An antibody Fv against a TfoX N-terminal domain-containing protein

The site on this target, a TfoX N-terminal domain-containing protein from Planctomycetota, sets aromatic and methionine side chains among several arginines. A binder faces the problem of covering an oily surface while accommodating positive charges that are costly to take out of water.

Target sequence: MPYDEQLASRVRGLLQRRRGITEKKMFGGIAFLHHGNMVVGVSRDRLMVRVGLDAYEEALQEENVREFDFTGRPMRGWVVVEEPGLVHFEAVKDWTDRAFKFVQTLPKT

Starting Fv: VH: QVQLVQSGAEVKKPGASVKVSCKGSGYTLENDYIHWVRQAPGQRLEWIGEIDVYDGKTKYNQKFKGRVTLTVDISASTAYMELSSLRSEDTAVYYCAREDPSTFPALITIWGQGTLVTVSS VL: DVVMTQSPLSLPVTPGEPASISCRSSQSLVNRDGDTLLNWYLQKPGQSPQLLIYGVSDRESGVPDRFSGSGSGTDFTLKISRVEAEDVGVYYCMQDLQAPFTFGQGTKVEIK

Predicted structure:
Amino acid sequence: MPYDEQLASRVRGLLQRRRGITEKKMFGGIAFLHHGNMVVGVSRDRLMVRVGLDAYEEALQEENVREFDFTGRPMRGWVVVEEPGLVHFEAVKDWTDRAFKFVQTLPKT
Amino acid sequence: QVQLVQSGAEVKKPGASVKVSCKGSGYTLENDYIHWVRQAPGQRLEWIGEIDVYDGKTKYNQKFKGRVTLTVDISASTAYMELSSLRSEDTAVYYCAREDPSTFPALITIWGQGTLVTVSS
Amino acid sequence: DVVMTQSPLSLPVTPGEPASISCRSSQSLVNRDGDTLLNWYLQKPGQSPQLLIYGVSDRESGVPDRFSGSGSGTDFTLKISRVEAEDVGVYYCMQDLQAPFTFGQGTKVEIK
């Protein structure tokens, strides 16, 4: 499995009480969706976080955060948090909560 | 419910230009890539280029060497492809297709119905 | 440009029979994160292309599980476990690792 199962388990625990959460495996990782909109994904030891366009530029300036450039171009509104930024549970919780708060503003799919 | 609807078939003479439109409906985000792909009769699909709807930046297949121009009118939810200096070998069905980078995965998933452009003397 | 080569180019099948389509790329399709950017499209007669498989083996929403993809690096395969009449059309592999994005020649699947 090309994703860190312990990290995925932490994210699952953070989202398990929320309504409308589903999981989907894709590209060797795992995605967590809210009413069809992806919230976060886990790939290897990294967290892909949907922060939205408004928060995007500021999120990119945080330590251990980079552009999500899956196809060689940035996916605007998405950031990747590298493993050093995910060591503490509270950091994973903070990123997951930020993503969930944004995704709640989106129409269901 | 997201659809791409293209303009109708065109018949052109060599040396002319054609501008094909691609209108989105059900289009709720401004952070898309629109690709253009053509298919000559009996031939494989050929990527022409892409336009980033958000900022208008383009990337072209070098095989079209300055003959193609991609544009977008965000207020009309419409992308355009203009191909100039037409030749008979440009006879093809031209497709627009949508890649939405604000969703994961960002894949080319929604295709227009195609526009037949016939270039004949 | 990355050259995509398919075989066979024509594949007549009997309904219920399995089908297998090969695709080879002229260079690795693995990106810097270790993901492989190889997709499969079906173009049914008179229709626009539709995505079937992305990332080598992941099925697009609504695609029946009789379709499966496999492979790595430069060699890829699309399999249809039991071909149905609705599966006729031309199948294309496609790479979206680097521009220009390129398609294979197509494999025409027909009922014989």

All structures and effects on binding described here are computed, not measured. Numbering is sequential along each chain. Binder residues are marked VH or VL, and unmarked residues belong to the target.

The first mutant carries VL N31R, replacing an asparagine that hydrogen-bonds to the backbone of Phe70. Applied to this binder, it is predicted to be detrimental to binding, and the starting design remains the running best. The mutant cannot be placed reliably on the target. A long cation is probably a poor substitute for a short amide so near the target's arginines.

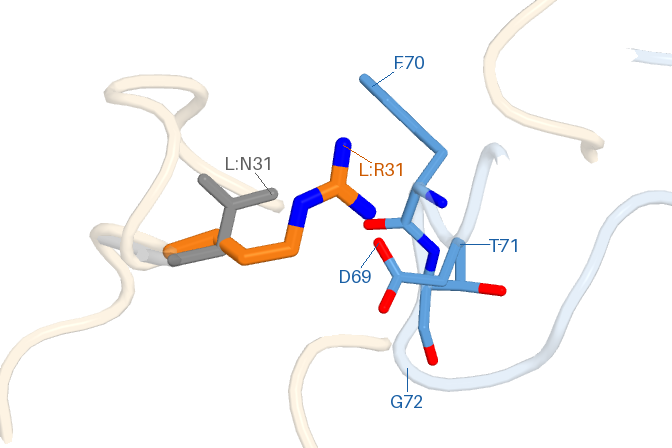
VL N31R is overlaid on the earlier pose near Asp69, Phe70, Thr71 and Gly72, with the old side chain gray, the new one orange and target residues blue. Each close-up shows one of several predicted models, with close polar atoms joined by dashes; a bond that most other predictions lack is treated as absent in the text.

VH E99Q and VH A106S replace a glutamate paired with Arg73 and an alanine resting on Met75. This mutant should bind more avidly, and it becomes the running best. VH Gln99 hydrogen-bonds to Thr71 and Arg73, while VH Ser106 stays against Met75. VH Tyr33 gains a hydrogen bond to Arg73, although VH Asp55 loses its salt bridge to Arg76. The wider hydrogen-bond network may outweigh the lost ion pairs, but neither replacement can be credited alone.

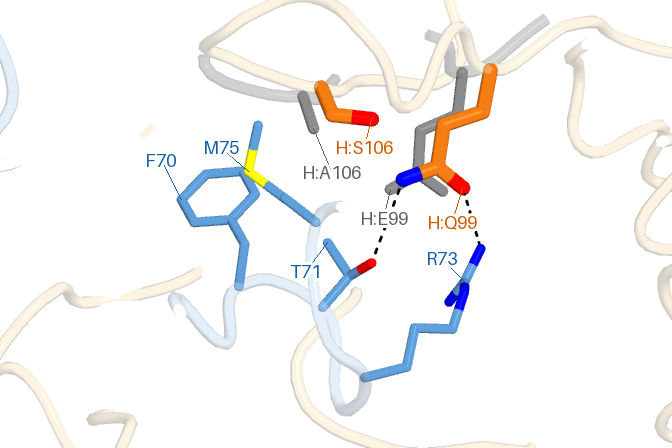
VH E99Q and VH A106S are shown with Phe70, Thr71, Arg73 and Met75.

VL D33I replaces an aspartate that forms salt bridges with Arg46 and Arg66 and a backbone hydrogen bond with Arg46. It is predicted to be a large loss for binding and is dropped. No dependable pose emerges. Isoleucine presumably gives up both ion pairs with little in return.

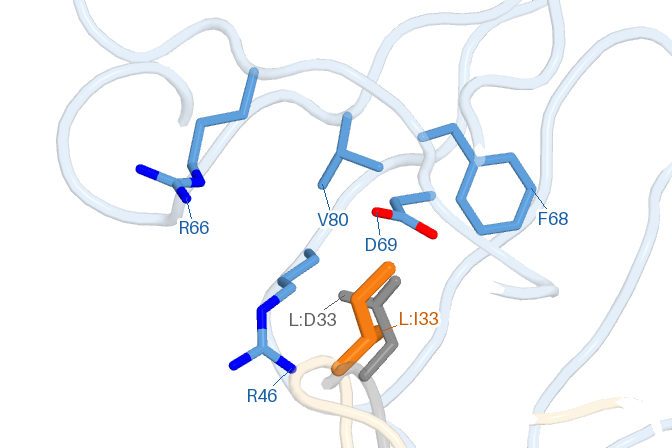
VL D33I is shown with Arg46, Arg66, Phe68 and Val80.

VH S102E alters a serine whose backbone hydrogen-bonds to Arg50 and Trp78, and VL R32W alters an arginine lying against the like-charged Arg66. Together they make for a worse predicted binder and are set aside. VH Glu102 keeps the backbone bonds and reaches Leu53, and VL Trp32 rests on Arg66. VH Tyr33 loses its hydrogen bond to Arg73, but the contacts do not clearly explain the decline.

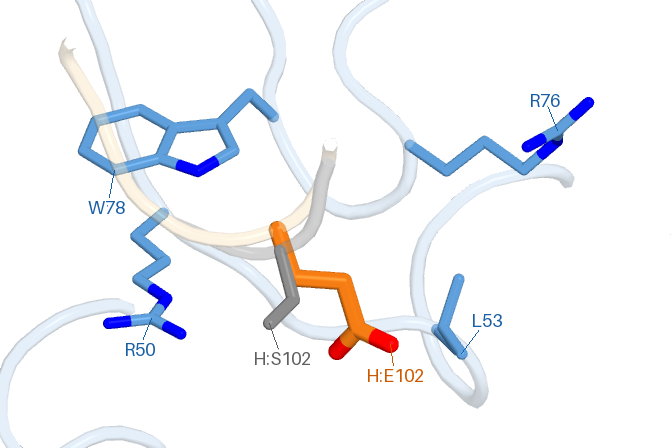
VH S102E is shown with Arg50, Leu53, Arg76 and Trp78.

VH T103E and VH S106E replace a threonine that grazes Arg50, Met75 and Trp78 and the serine on Met75. The pair is predicted to harm binding and is not kept. VH Glu103 finds no lasting partner. VH Glu106 still touches Met75 and hydrogen-bonds to Thr71, while VH Gln99 loses its own bond to that threonine. Two carboxylates without salt bridges may be costly beside a nonpolar patch.

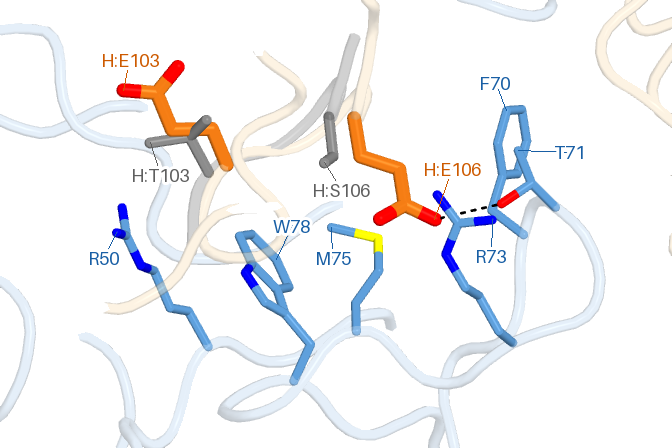
VH T103E and VH S106E are shown with Arg50, Thr71, Met75 and Trp78.

VH T103I and VL D33F change the same lightly engaged threonine and the aspartate bridging Arg46 and Arg66. This mutant should bind about as well as the running best, which stands. VH Ile103 meets Met26, Leu33 and Met38, and VL Phe33 lies against Arg46, Phe68, Phe70 and Val80. This packing, with a new salt bridge from VH Glu30 to Arg50, plausibly offsets the lost ion pairs.

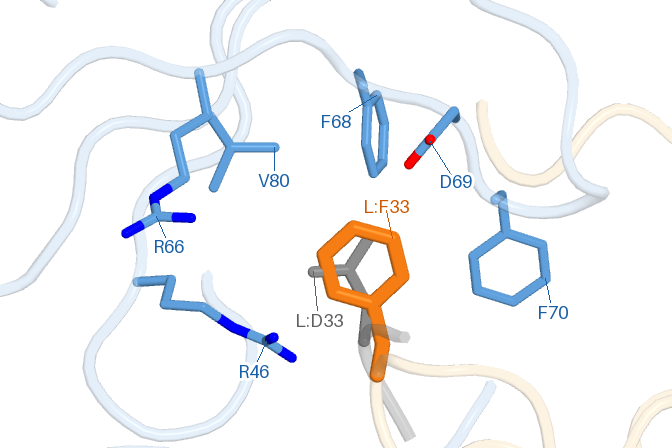
VL D33F is shown with Arg46, Arg66, Phe68, Phe70 and Val80.

VH Y54H and VH S102R replace a tyrosine against Arg76 and the serine bonded to Arg50 and Trp78. The combination is computed to be roughly binding-neutral and is not adopted. VH His54 stays on Arg76. VH Arg102 reaches Asn37 and Thr109 and keeps the backbone bond to Arg50, though not to Trp78. Gains and losses appear to cancel.

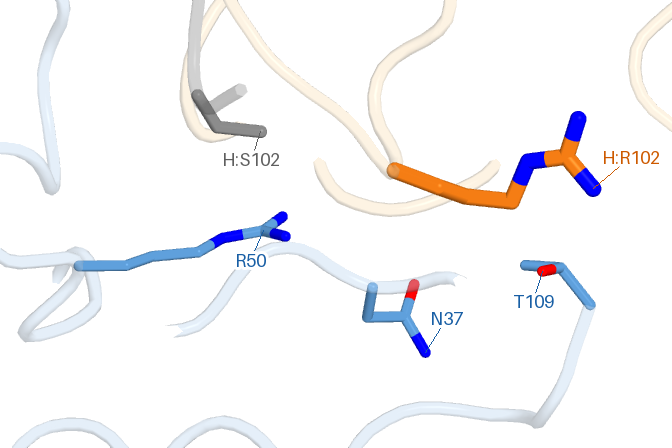
VH S102R is shown with Asn37, Arg50 and Thr109, the earlier binder overlaid on the new pose.

VH F104L changes a ring nestled among Met26, Phe27, Met38, Phe68, Phe70, Met75 and Trp78, while VL L37Y changes a leucine touching Phe70 and Thr71. Against the target, they are expected to make a far worse binder and are discarded. No trustworthy pose is found. Leucine may underfill the pocket, tyrosine may crowd its edge, or both.

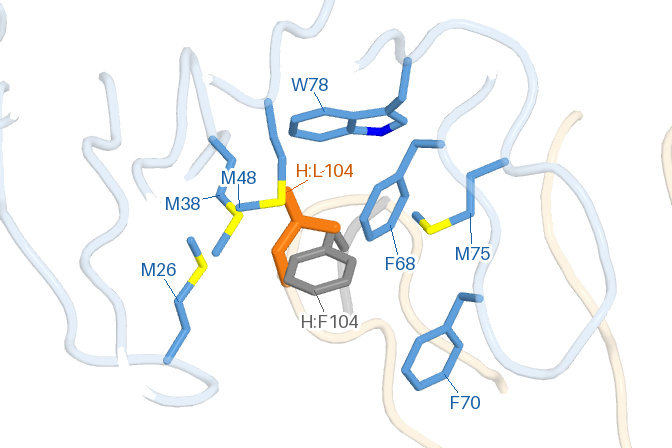
VH F104L is shown with Met26, Met38, Phe68, Phe70, Met75 and Trp78.

VH N31Q lengthens an asparagine that hydrogen-bonds to Arg76 in the running best, and VL G55Y replaces a glycine that brushes Phe27. They are predicted to be strongly detrimental to binding and are left behind. The mutant's placement is uncertain, so contacts offer no explanation, though there may be no room for a ring at the glycine position.

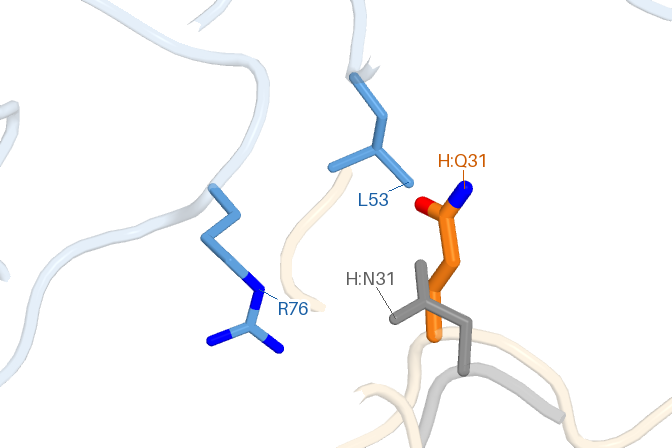
VH N31Q is shown with Leu53 and Arg76.

VH S102R and VH F104R replace the serine bonded to Arg50 and Trp78 and the phenylalanine in the hydrophobic pocket. This mutant should bind far less avidly than the running best, which is retained. It has no reliable pose. Because VH Arg102 is tolerated alongside VH His54, suspicion falls on the charge introduced into the pocket.

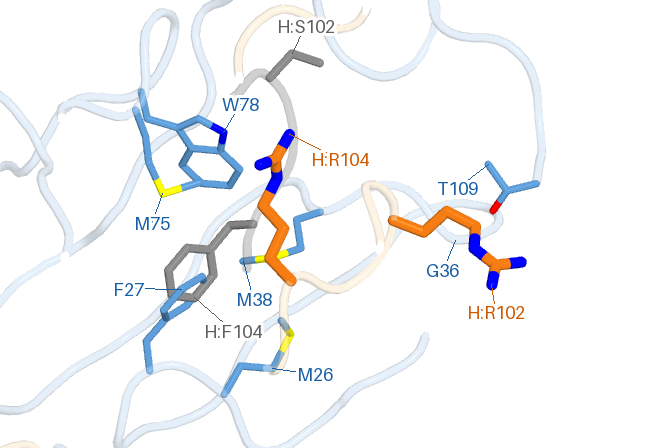
VH S102R and VH F104R are shown with Met26, Phe27, Met38, Met75, Trp78 and Thr109.

VL D33G removes the side chain that pairs with Arg46 and Arg66. It is modelled as a large loss for binding and is dropped. VL Gly33 makes a backbone hydrogen bond to Arg44, but both salt bridges disappear. Taken with the isoleucine and phenylalanine mutants, this suggests that losing the carboxylate is expensive unless new contacts compensate.

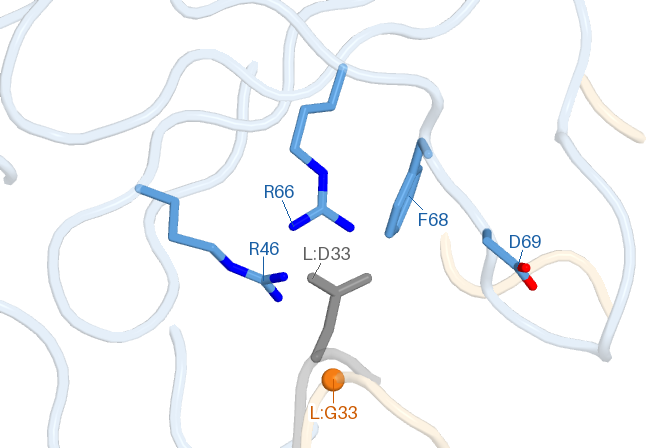
VL D33G is shown with Arg46, Arg66, Phe68 and Asp69.

VH Q99E restores glutamate where glutamine bonds to Thr71 and Arg73, and VL L37F enlarges the leucine on Phe70 and Thr71. They make for a worse predicted binder and are not carried forward. VH Glu99 pairs with Arg73 again but lacks the Thr71 bond, and VL Phe37 keeps the leucine's partners. VL Asp33 trades its salt bridge with Arg66 for one with Arg44 and loses its backbone bond to Arg46. Either replacement could be unsettling the polar network.

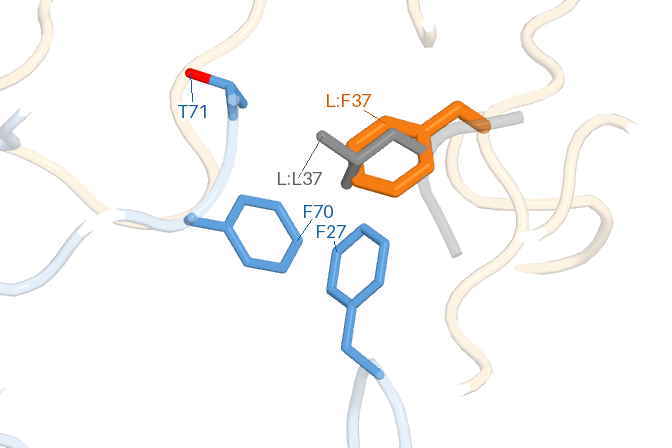
VL L37F is shown with Phe27, Phe70 and Thr71.

VH P101A and VL G34D replace a proline that skims Met75, Arg76 and Trp78 and a glycine just within reach of Arg44. Applied to this binder, they are predicted to be highly beneficial, giving a new running best. VL Asp34 lies against Arg44 and forms a salt bridge with it, whereas VH Ala101 only grazes Met75. The ion pair is the likelier cause, although removing proline may also let the VH loop adjust.

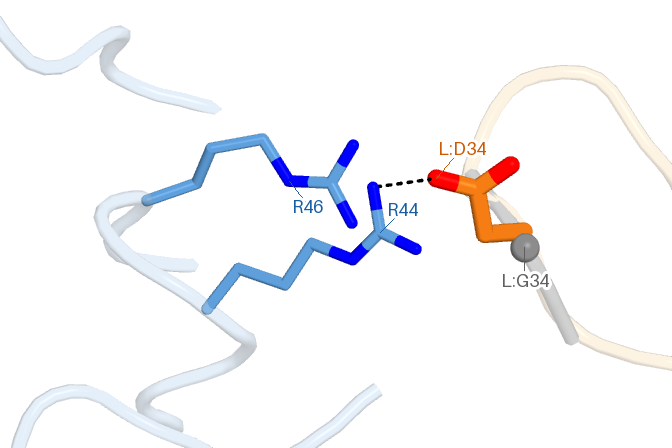
VL G34D is shown with Arg44 and Arg46.

VL D35F replaces an aspartate that now rests on Phe27. This mutant should bind more avidly than the running best, and it is kept. VL Phe35 contacts Phe27, Ser43, Met48, Phe68 and Phe70, and VL Asp33 settles against Arg46 and Met48. An aromatic ring probably suits this largely nonpolar surface better than an unpaired carboxylate does.

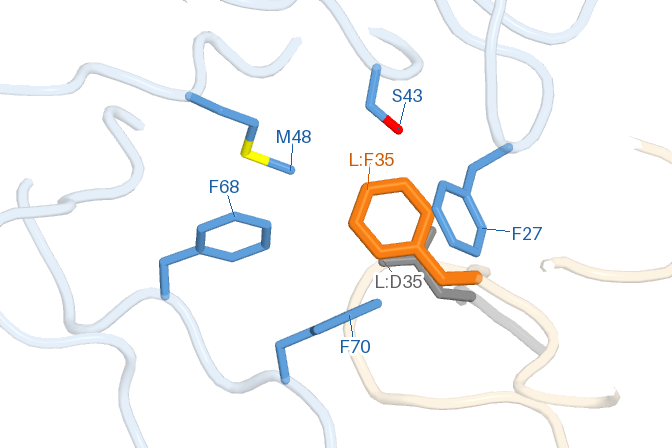
VL D35F is shown with Phe27, Ser43, Met48, Phe68 and Phe70.

The best design overall carries VH E99Q, VH P101A, VH A106S, VL G34D and VL D35F. Its interface is modelled with confidence, and it is predicted to bind far better than the start.

Final Fv: VH: QVQLVQSGAEVKKPGASVKVSCKGSGYTLENDYIHWVRQAPGQRLEWIGEIDVYDGKTKYNQKFKGRVTLTVDISASTAYMELSSLRSEDTAVYYCARQDASTFPSLITIWGQGTLVTVSS VL: DVVMTQSPLSLPVTPGEPASISCRSSQSLVNRDDFTLLNWYLQKPGQSPQLLIYGVSDRESGVPDRFSGSGSGTDFTLKISRVEAEDVGVYYCMQDLQAPFTFGQGTKVEIK

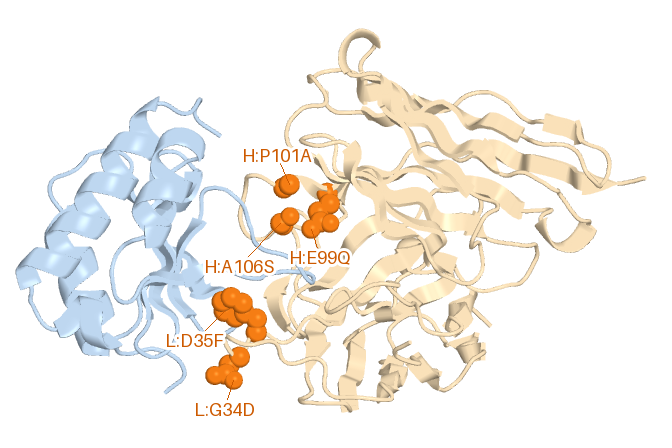
The final complex is shown with the target pale blue, the binder pale orange and the side chains that differ from the start as orange spheres.

The predictions favor aromatic rings on this target's nonpolar surface and acids placed directly at its arginines. VH Phe104 and VL Phe35 cover the patch around Phe27, Phe68 and Phe70, with VL Leu37 alongside. VL Asp33 and VL Asp34 engage Arg46, Arg66 and Arg44, while VH Glu50 and VH Asp52 pair with Arg73 and Arg76. Near Thr71 and Met75, the favored combination is neutral and polar, VH Gln99 with VH Ser106.

The same predictions argue against stripping VL Asp33 of its charge without compensation and against arginine at VL 31. Less certainly, since the evidence comes from paired replacements, they disfavor a smaller or charged residue at VH 104, rings at VL 37 or VL 55, and acids that find no salt bridge at VH 102, VH 103 or VH 106.